# Minibinder interactions with a PilZ domain-containing protein

The binder covers a surface of loops, strands and a short helical stretch on a PilZ domain-containing protein from Nitrospirota. Nonpolar side chains lie here among hydroxyl groups, exposed backbone and basic residues. All structures and binding effects described here are computed, not measured.

Target sequence: MEKRHAKRIKSDLQCELVSRSLRYTGSIENIGEDGLSMTIPPTKTRVNIPVGMTFIVKFKGRSGDTHELQCRIVRPHKILPGKPVSDVGMEIIKRPPEYLEFLKTLKK

Starting minibinder, 91 residues: NESKEEEIEEIIEEFEEELRELTKLLIDYLASAYDRYKEIIEKGKSGELSDEETEEELEELVNMVPKNMISFPGDFIELFADFFLKMKAAQ

Here is the predicted structure of the unmutated complex.
């Protein structure tokens, strides 16, 4: 049974993962105060993103506000059975002050 | 003839694209590891981490970098091998 440090909220938020020289698009599948998971569609080339790599995760909230989170890969990406996408788990290491308010909008 | 040249060009382009991406992953991972090292050192200097906590976090980083990089040599080898096989088949 999988246990998380904090509660996660199921979502379907389109996002970008941005590093110094790499940019991927993806979908945030769940998001919480300390972490998130997402799927990344397969690129033309095979992608192996190592644990410990950091990205800025950029996405828009429902009101159109842009959010940027500094995140670190903590769970290796995994091909989902029967799907052409990979699953990635990340911890959030820096977040803007308004992020917690954004999470409240998702809860209720 | 022309179809063969187009196939060869596509194989080369695909190889260069994959090589570029794999190289970028390696470089960006090393940069991420270095940034983590700097973060740990700065937290130790500021007192956010004790000397013992700083040593523990540095030890974890030193142990994890080789483990997280273990696939890269094989990934490069596989990429070049795939390219050579495709080129041989196309000629």
């Amino acid at each position: 049974m999988e246990k998380r440090h904090a509660k996660r909220i199921k979502s379907d938020l389109q996002c970008e993962l941005v590093s110094r020289s790499l940019r991927y698009t993806g979908s945030i599948e769940n998001i919480g105060e300390d972490g998130l998971s997402m799927t990344i569609p397969p690129t033309k080339t095979r992608v192996n993103i190592p644990v410990g790599m950091t990205f800025i995760v950029k996405f828009k909230g429902r009101s159109g506000d842009t959010h940027e989170l500094q995140c670190r890969i903590v769970r290796p990406h995994k091909i989902l059975p029967g799907k052409p996408v990979s699953d990635v788990g990340m911890e959030i290491i820096k977040r803007p002050p308004e992020y917690l308010e954004f999470l409240k909008t998702l809860k209720k | 003839n022309e179809s063969k040249e187009e196939e060869i060009e596509e194989i080369i382009e695909e190889f260069e694209e994959e090589l570029r991406e794999l190289t970028k992953l390696l470089i960006d991972y090393l940069a991420s590891a270095y940034d983590r090292y700097k973060e740990i050192i700065e937290k130790g200097k500021s007192g956010e981490l004790s000397d013992e906590e700083t040593e523990e976090e540095l030890e974890e980083l030193v142990n994890m970098v080789p483990k997280n990089m273990i696939s890269f040599p094989g990934d490069f080898i596989e990429l070049f091998a795939d390219f050579f096989l495709k080129m041989k088949a196309a000629q």

Helix 1 of the binder makes most of the contacts, running from target Lys44 past Leu22 and Met53 to Arg72. Helix 2 meets target Pro50 and Val51. Each step applies swaps to the current lead, the best design so far.

## The middle of helix 1

Probably, L25R/A31L leaves the binder holding the target far less tightly. In the starting design, binder Leu25 rests against target Leu22 and Met53, and binder Ala31 against target Arg20. The variant cannot be placed reliably, so its contacts are unknown. A charge in the nonpolar site of Leu25 is a plausible cause.

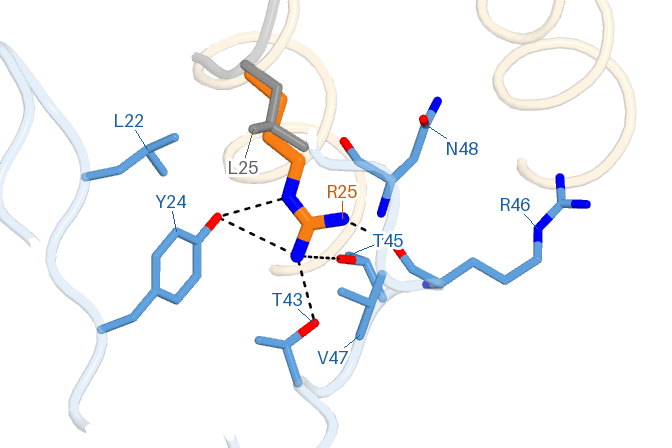
L25R, with the old side chain gray, the new one orange, and target residues including Leu22, Tyr24 and Val47 blue. Each close-up shows one of several predicted models, with close polar atoms joined by dashes; the text goes by what most predictions agree on, which may be fewer bonds.

Predicted binding under K24H/L25N is impaired. Binder His24 keeps the lysine's contact with target Ser21 but loses Leu22. Binder Asn25 still touches target Leu22, reaches Val47 and hydrogen bonds to the Asn48 backbone, but leaves Met53. The new bond may not repay the loss of leucine's nonpolar packing.

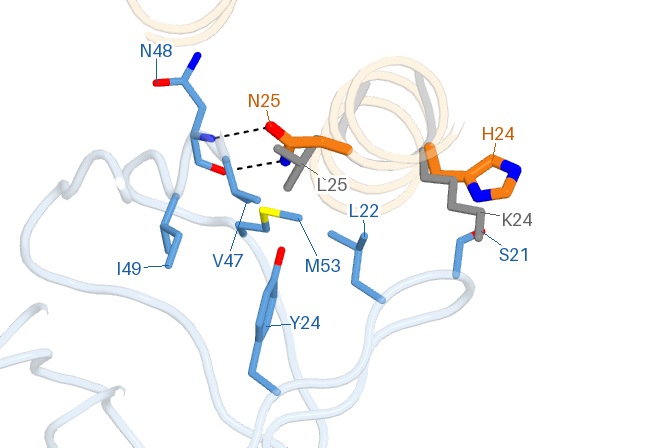
K24H/L25N near target Ser21, Leu22, Asn48 and Met53.

Assessed for target binding, the E14R/L25K variant is predicted to bind much less strongly than the current lead. Binder position 14 only grazes target Lys44 with either side chain. Binder Lys25 hydrogen bonds to target Thr45 and the Val47 backbone, but also gives up Met53. Again, polar bonds seem a poor substitute for leucine.

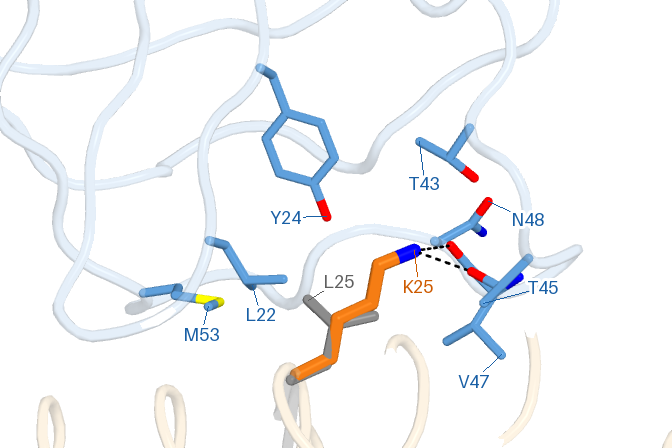
L25K among target Leu22, Thr45, Val47 and Met53.

E18K/S32L is expected to leave the binder much more loosely bound. In the lead, binder Glu18 touches target Thr45, while binder Ser32 lies against target Met53 and hydrogen bonds to both the backbone and side chain of Thr54. No dependable complex emerges for the variant. Leucine cannot make the serine's bonds and may crowd the strand.

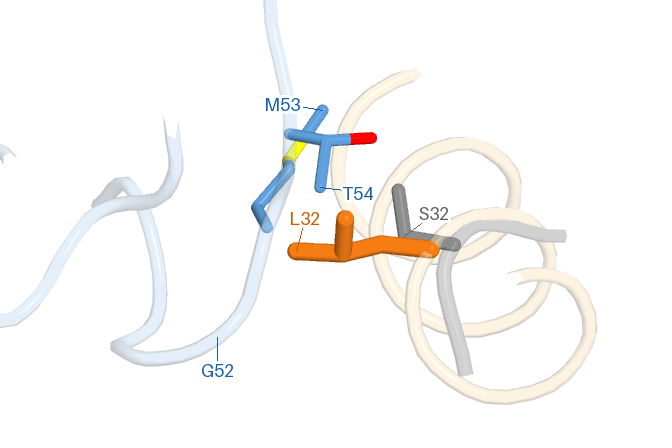
S32L, laid onto the earlier design's pose, beside target Gly52, Met53 and Thr54.

## Polar contacts around target Tyr24 and Thr54

Computed binding under E21H/S71L is about preserved. Binder His21 retains the glutamate's hydrogen bond to target Tyr24 and adds packing against that residue, Leu22, Thr45 and Val47. Binder position 71 stays at the fringe of target Asn48. The added packing brings no evident advantage, and the starting design remains the lead.

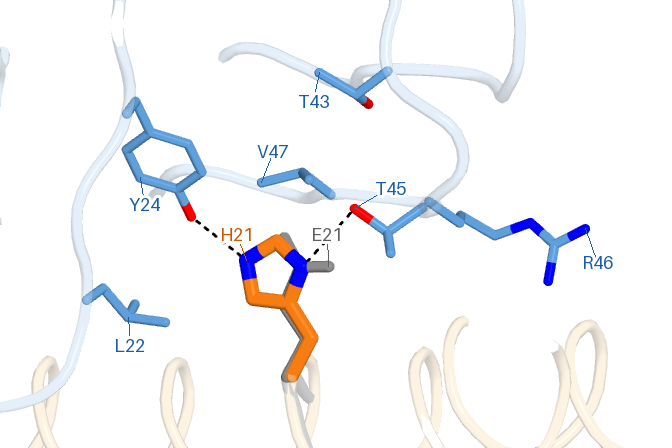
E21H among target Leu22, Tyr24, Thr45 and Val47.

For S32L/F72V, the prediction is much weaker binding than the current lead's. The swaps remove the binder hydroxyl that bonds to target Thr54 and the aromatic ring that covers target Pro50. Where the variant sits is uncertain. Both Leu32 variants fare badly, which suggests a need for serine, though neither isolates that swap.

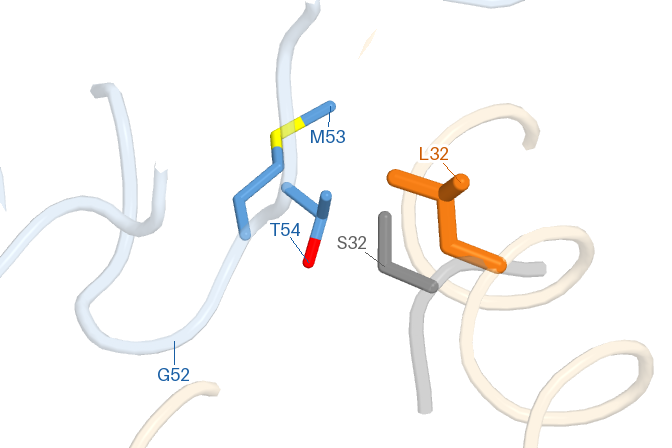
S32L next to target Gly52, Met53 and Thr54.

Going by the model, E21Y/D28Q leaves the binder binding far less tightly. In the lead, binder Glu21 bonds to target Tyr24, and binder Asp28 bonds to target Ser19 and Ser21, including the latter's backbone. The variant has no trustworthy placement. Glutamine may be too long for that loop, and tyrosine's bulk could contribute.

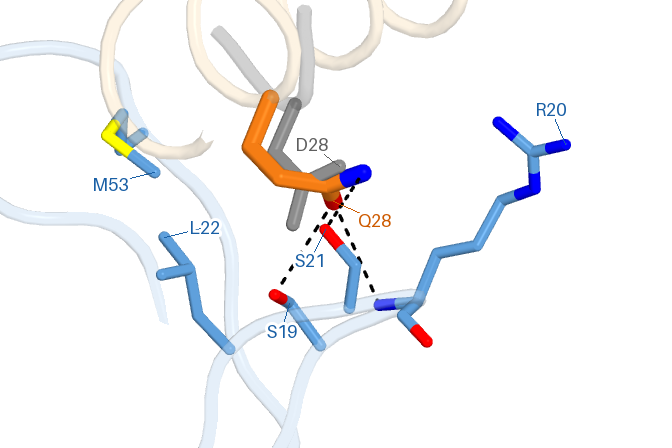
D28Q at target Ser19, Arg20, Ser21 and Leu22.

Modelled binding under E21R/E39G is severely impaired. Binder Glu21, the partner of target Tyr24, becomes basic, and binder Glu39 loses the carboxylate that pairs with target Arg72. New contacts cannot be read with confidence. Removing two acids and adding an arginine probably suits this basic surface poorly.

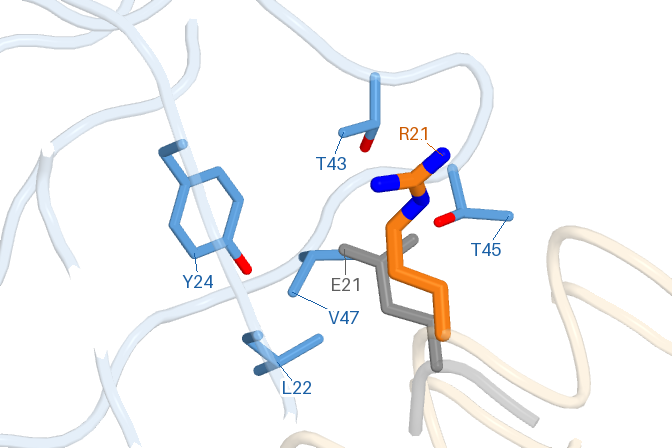
E21R near target Tyr24, Thr43 and Thr45.

## The target's Gly52 strand and Ser19 loop

The R36Q/D75F variant is predicted to bind the target more strongly than the current lead, and takes its place. Binder Arg36 sits near the like charge of target Arg72, whereas Gln36 hydrogen bonds to the target's Gly52 backbone and leans on Thr54. Binder Asp75 hardly reaches target Asn48, while Phe75 meets target Val47. Relief of repulsion and new packing may both help, even though binder Glu39 loses its salt bridge to target Arg72.

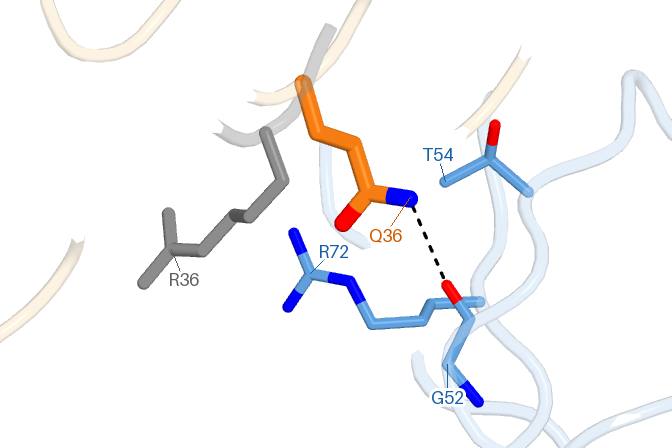
R36Q with target Gly52, Thr54 and Arg72.

D28Q/D35G is expected to leave the binder far less tightly bound than this new lead. There, binder Asp28 bonds to the hydroxyls of target Ser19 and Ser21 and the backbone from Arg20 to Leu22, while binder Asp35 pairs with target Arg20. The variant finds no convincing position, plausibly because both acids holding this loop are gone.

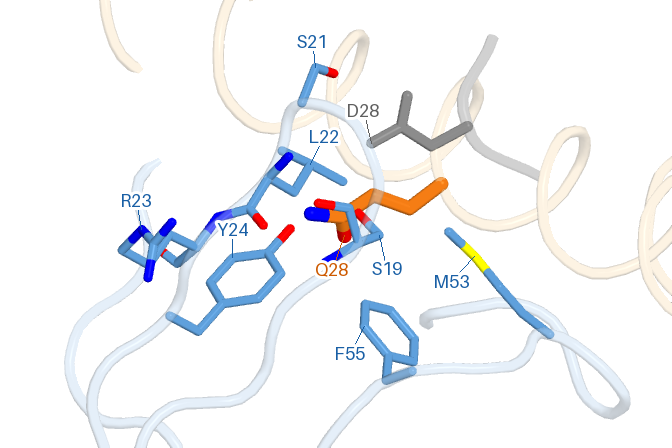
D28Q, laid onto the earlier design's pose, near target Ser19, Ser21 and Leu22.

Predicted binding under M64Q/F75Q is impaired. Binder Gln64 packs against target Val51, which the methionine only brushes. Binder Gln75, however, loses the phenylalanine's contact with target Val47 and scarcely reaches Asn48. This hints that a large nonpolar group helps at position 75, although the other swap may share responsibility.

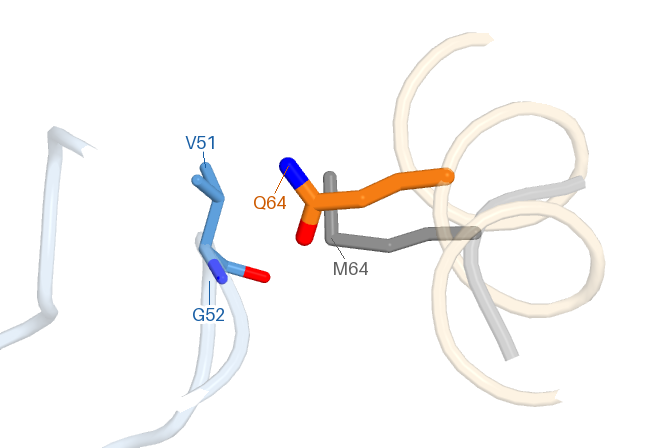
M64Q beside target Val51 and Gly52.

Assessed against the current lead, A31E/Q36S has weaker computed binding. Binder Glu31 adds a salt bridge to the alanine's contact with target Arg20, and binder Glu39 regains target Arg72. But binder Ser36 loses the glutamine's contacts with target Gly52 and Thr54, and binder Asp28 lets go of target Arg20. Serine may be too short to reach the strand.

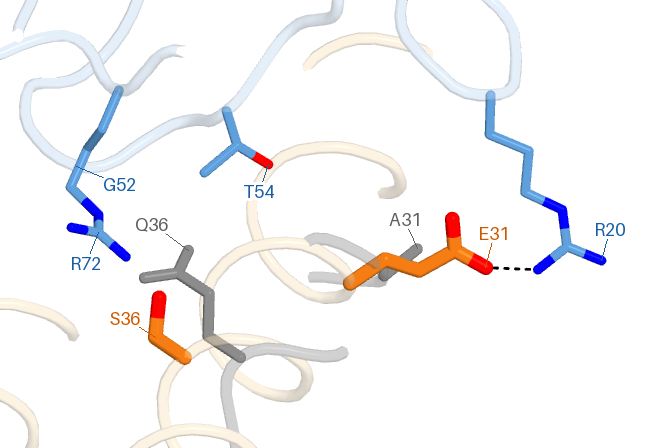
A31E/Q36S with target Arg20, Gly52, Thr54 and Arg72.

In the prediction, E17H/D28I leaves the binder holding on much less tightly. The lead's Glu17 lies against target Lys44, but the variant's contacts cannot be established. The likelier cause is binder Ile28, whose branched hydrocarbon cannot reproduce the aspartate's hydrogen bonds to the target loop.

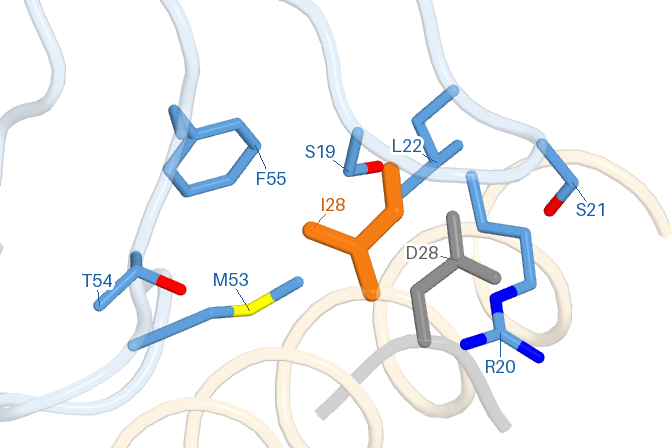
D28I, laid onto the earlier design's pose, near target Ser19, Arg20, Ser21 and Met53.

Modelled binding under E18L/D28N is greatly impaired. Binder Leu18 keeps contact with target Lys44 and adds Thr45. Binder Asn28 still bonds to target Ser21, but no longer to Ser19 or the backbone of Arg20 and Leu22. Binder Glu21 also loses target Tyr24. Since asparagine is close to aspartate in size, the loop appears to need the carboxylate itself.

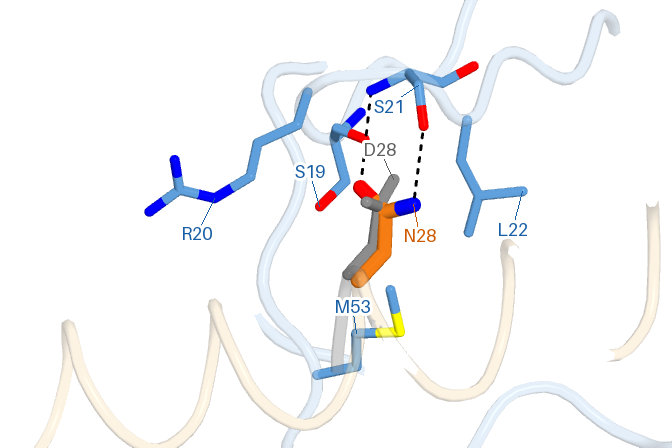
D28N at target Ser19, Arg20, Ser21 and Leu22.

## The surface around target Lys44 and Thr45

For E21V/Q36H, binding to the target is predicted to be much weaker than the current lead's. Binder Val21 makes only glancing contacts where glutamate bonds to target Tyr24 and the backbone of Lys44 and Thr45. Binder His36 rests on target Arg72 instead of Gly52 and Thr54. Hydrogen bonds lost at either site could explain the drop.

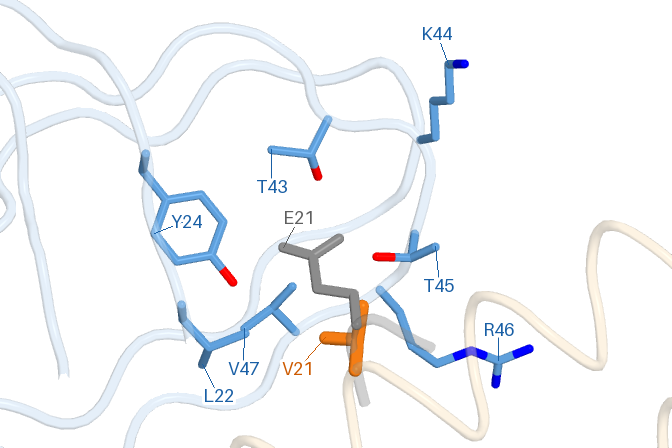
E21V near target Tyr24, Lys44 and Thr45.

E17D/L25E is expected to leave the binder far more loosely bound. It shortens the binder side chain touching target Lys44 and puts an acid where binder Leu25 nestles among target Leu22, Val47, Pro50 and Met53. No reliable arrangement is found, but the cost of burying a polar group would fit every swap at position 25.

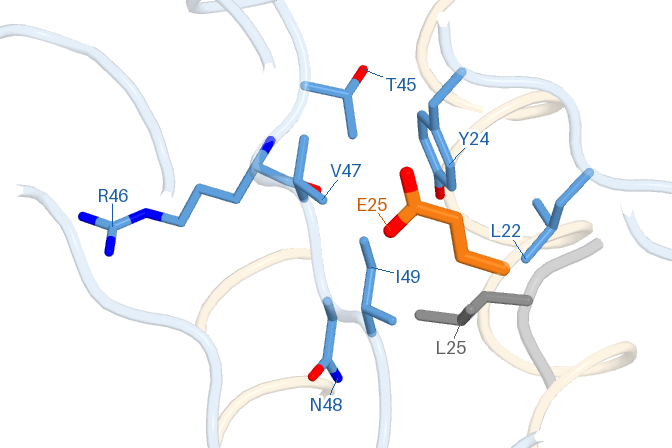
L25E among target Leu22, Val47, Asn48 and Ile49.

Predicted binding under E17L/E18N is improved, and both swaps are kept. Both binder glutamates lie against target Lys44 beforehand; afterward, Leu17 has no lasting target contact and Asn18 only skims target Lys44 and Thr45. Binder Glu21 trades its bond to the target's Lys44 backbone for one to the Thr45 side chain and a salt bridge with Arg46. Binder Leu25 gains target Asn48, while binder Leu22 and Phe75 lose target Val47. The new side chains' own contacts do not explain the gain, which may come from this rearrangement.

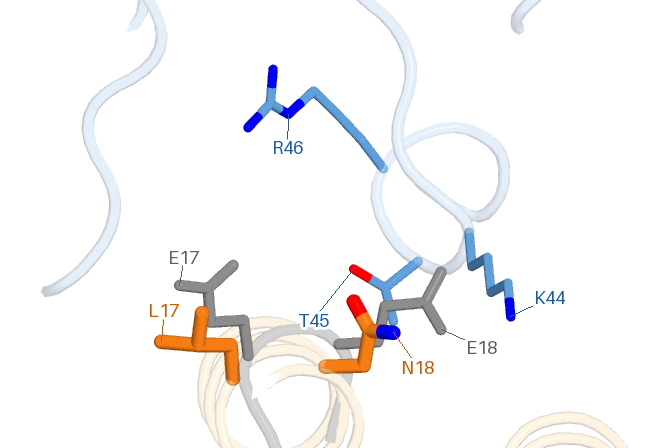
E17L/E18N beside target Lys44, Thr45 and Arg46.

## The whole interface

The best design carries E17L/E18N/R36Q/D75F and is predicted to bind far better than the start.

Final sequence: NESKEEEIEEIIEEFELNLRELTKLLIDYLASAYDQYKEIIEKGKSGELSDEETEEELEELVNMVPKNMISFPGFFIELFADFFLKMKAAQ

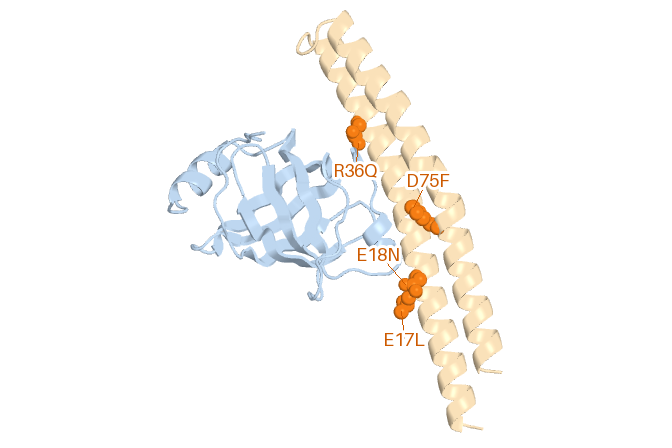
The whole final complex, with the target pale blue, the binder pale orange and side chains that differ from the start as orange spheres.

The predictions favor an interface carried by binder positions 21, 25, 28, 32 and 36, along one face of helix 1. Because swaps come in pairs, each preference is an inference. Position 25 suits leucine, packed among target Leu22, Pro50 and Met53. Position 28 suits aspartate, whose short carboxylate accepts hydrogen bonds from the target's Ser19 loop. Small, polar Ser32 and longer, neutral Gln36 bond to target Thr54 and Gly52, respectively. Position 21 calls for a hydrogen bond partner for target Tyr24, with glutamate retained and histidine tolerated.

At the edges, the predictions lean toward phenylalanine at binder position 75 and the uncharged pair Leu17 and Asn18. They discourage polar or charged residues at 25, even conservative replacement at 28, bulk at 32, a positive charge at 36 beside target Arg72, and arginine, tyrosine or valine at 21. Extra salt bridges at the rim do not appear to make up for lost central contacts.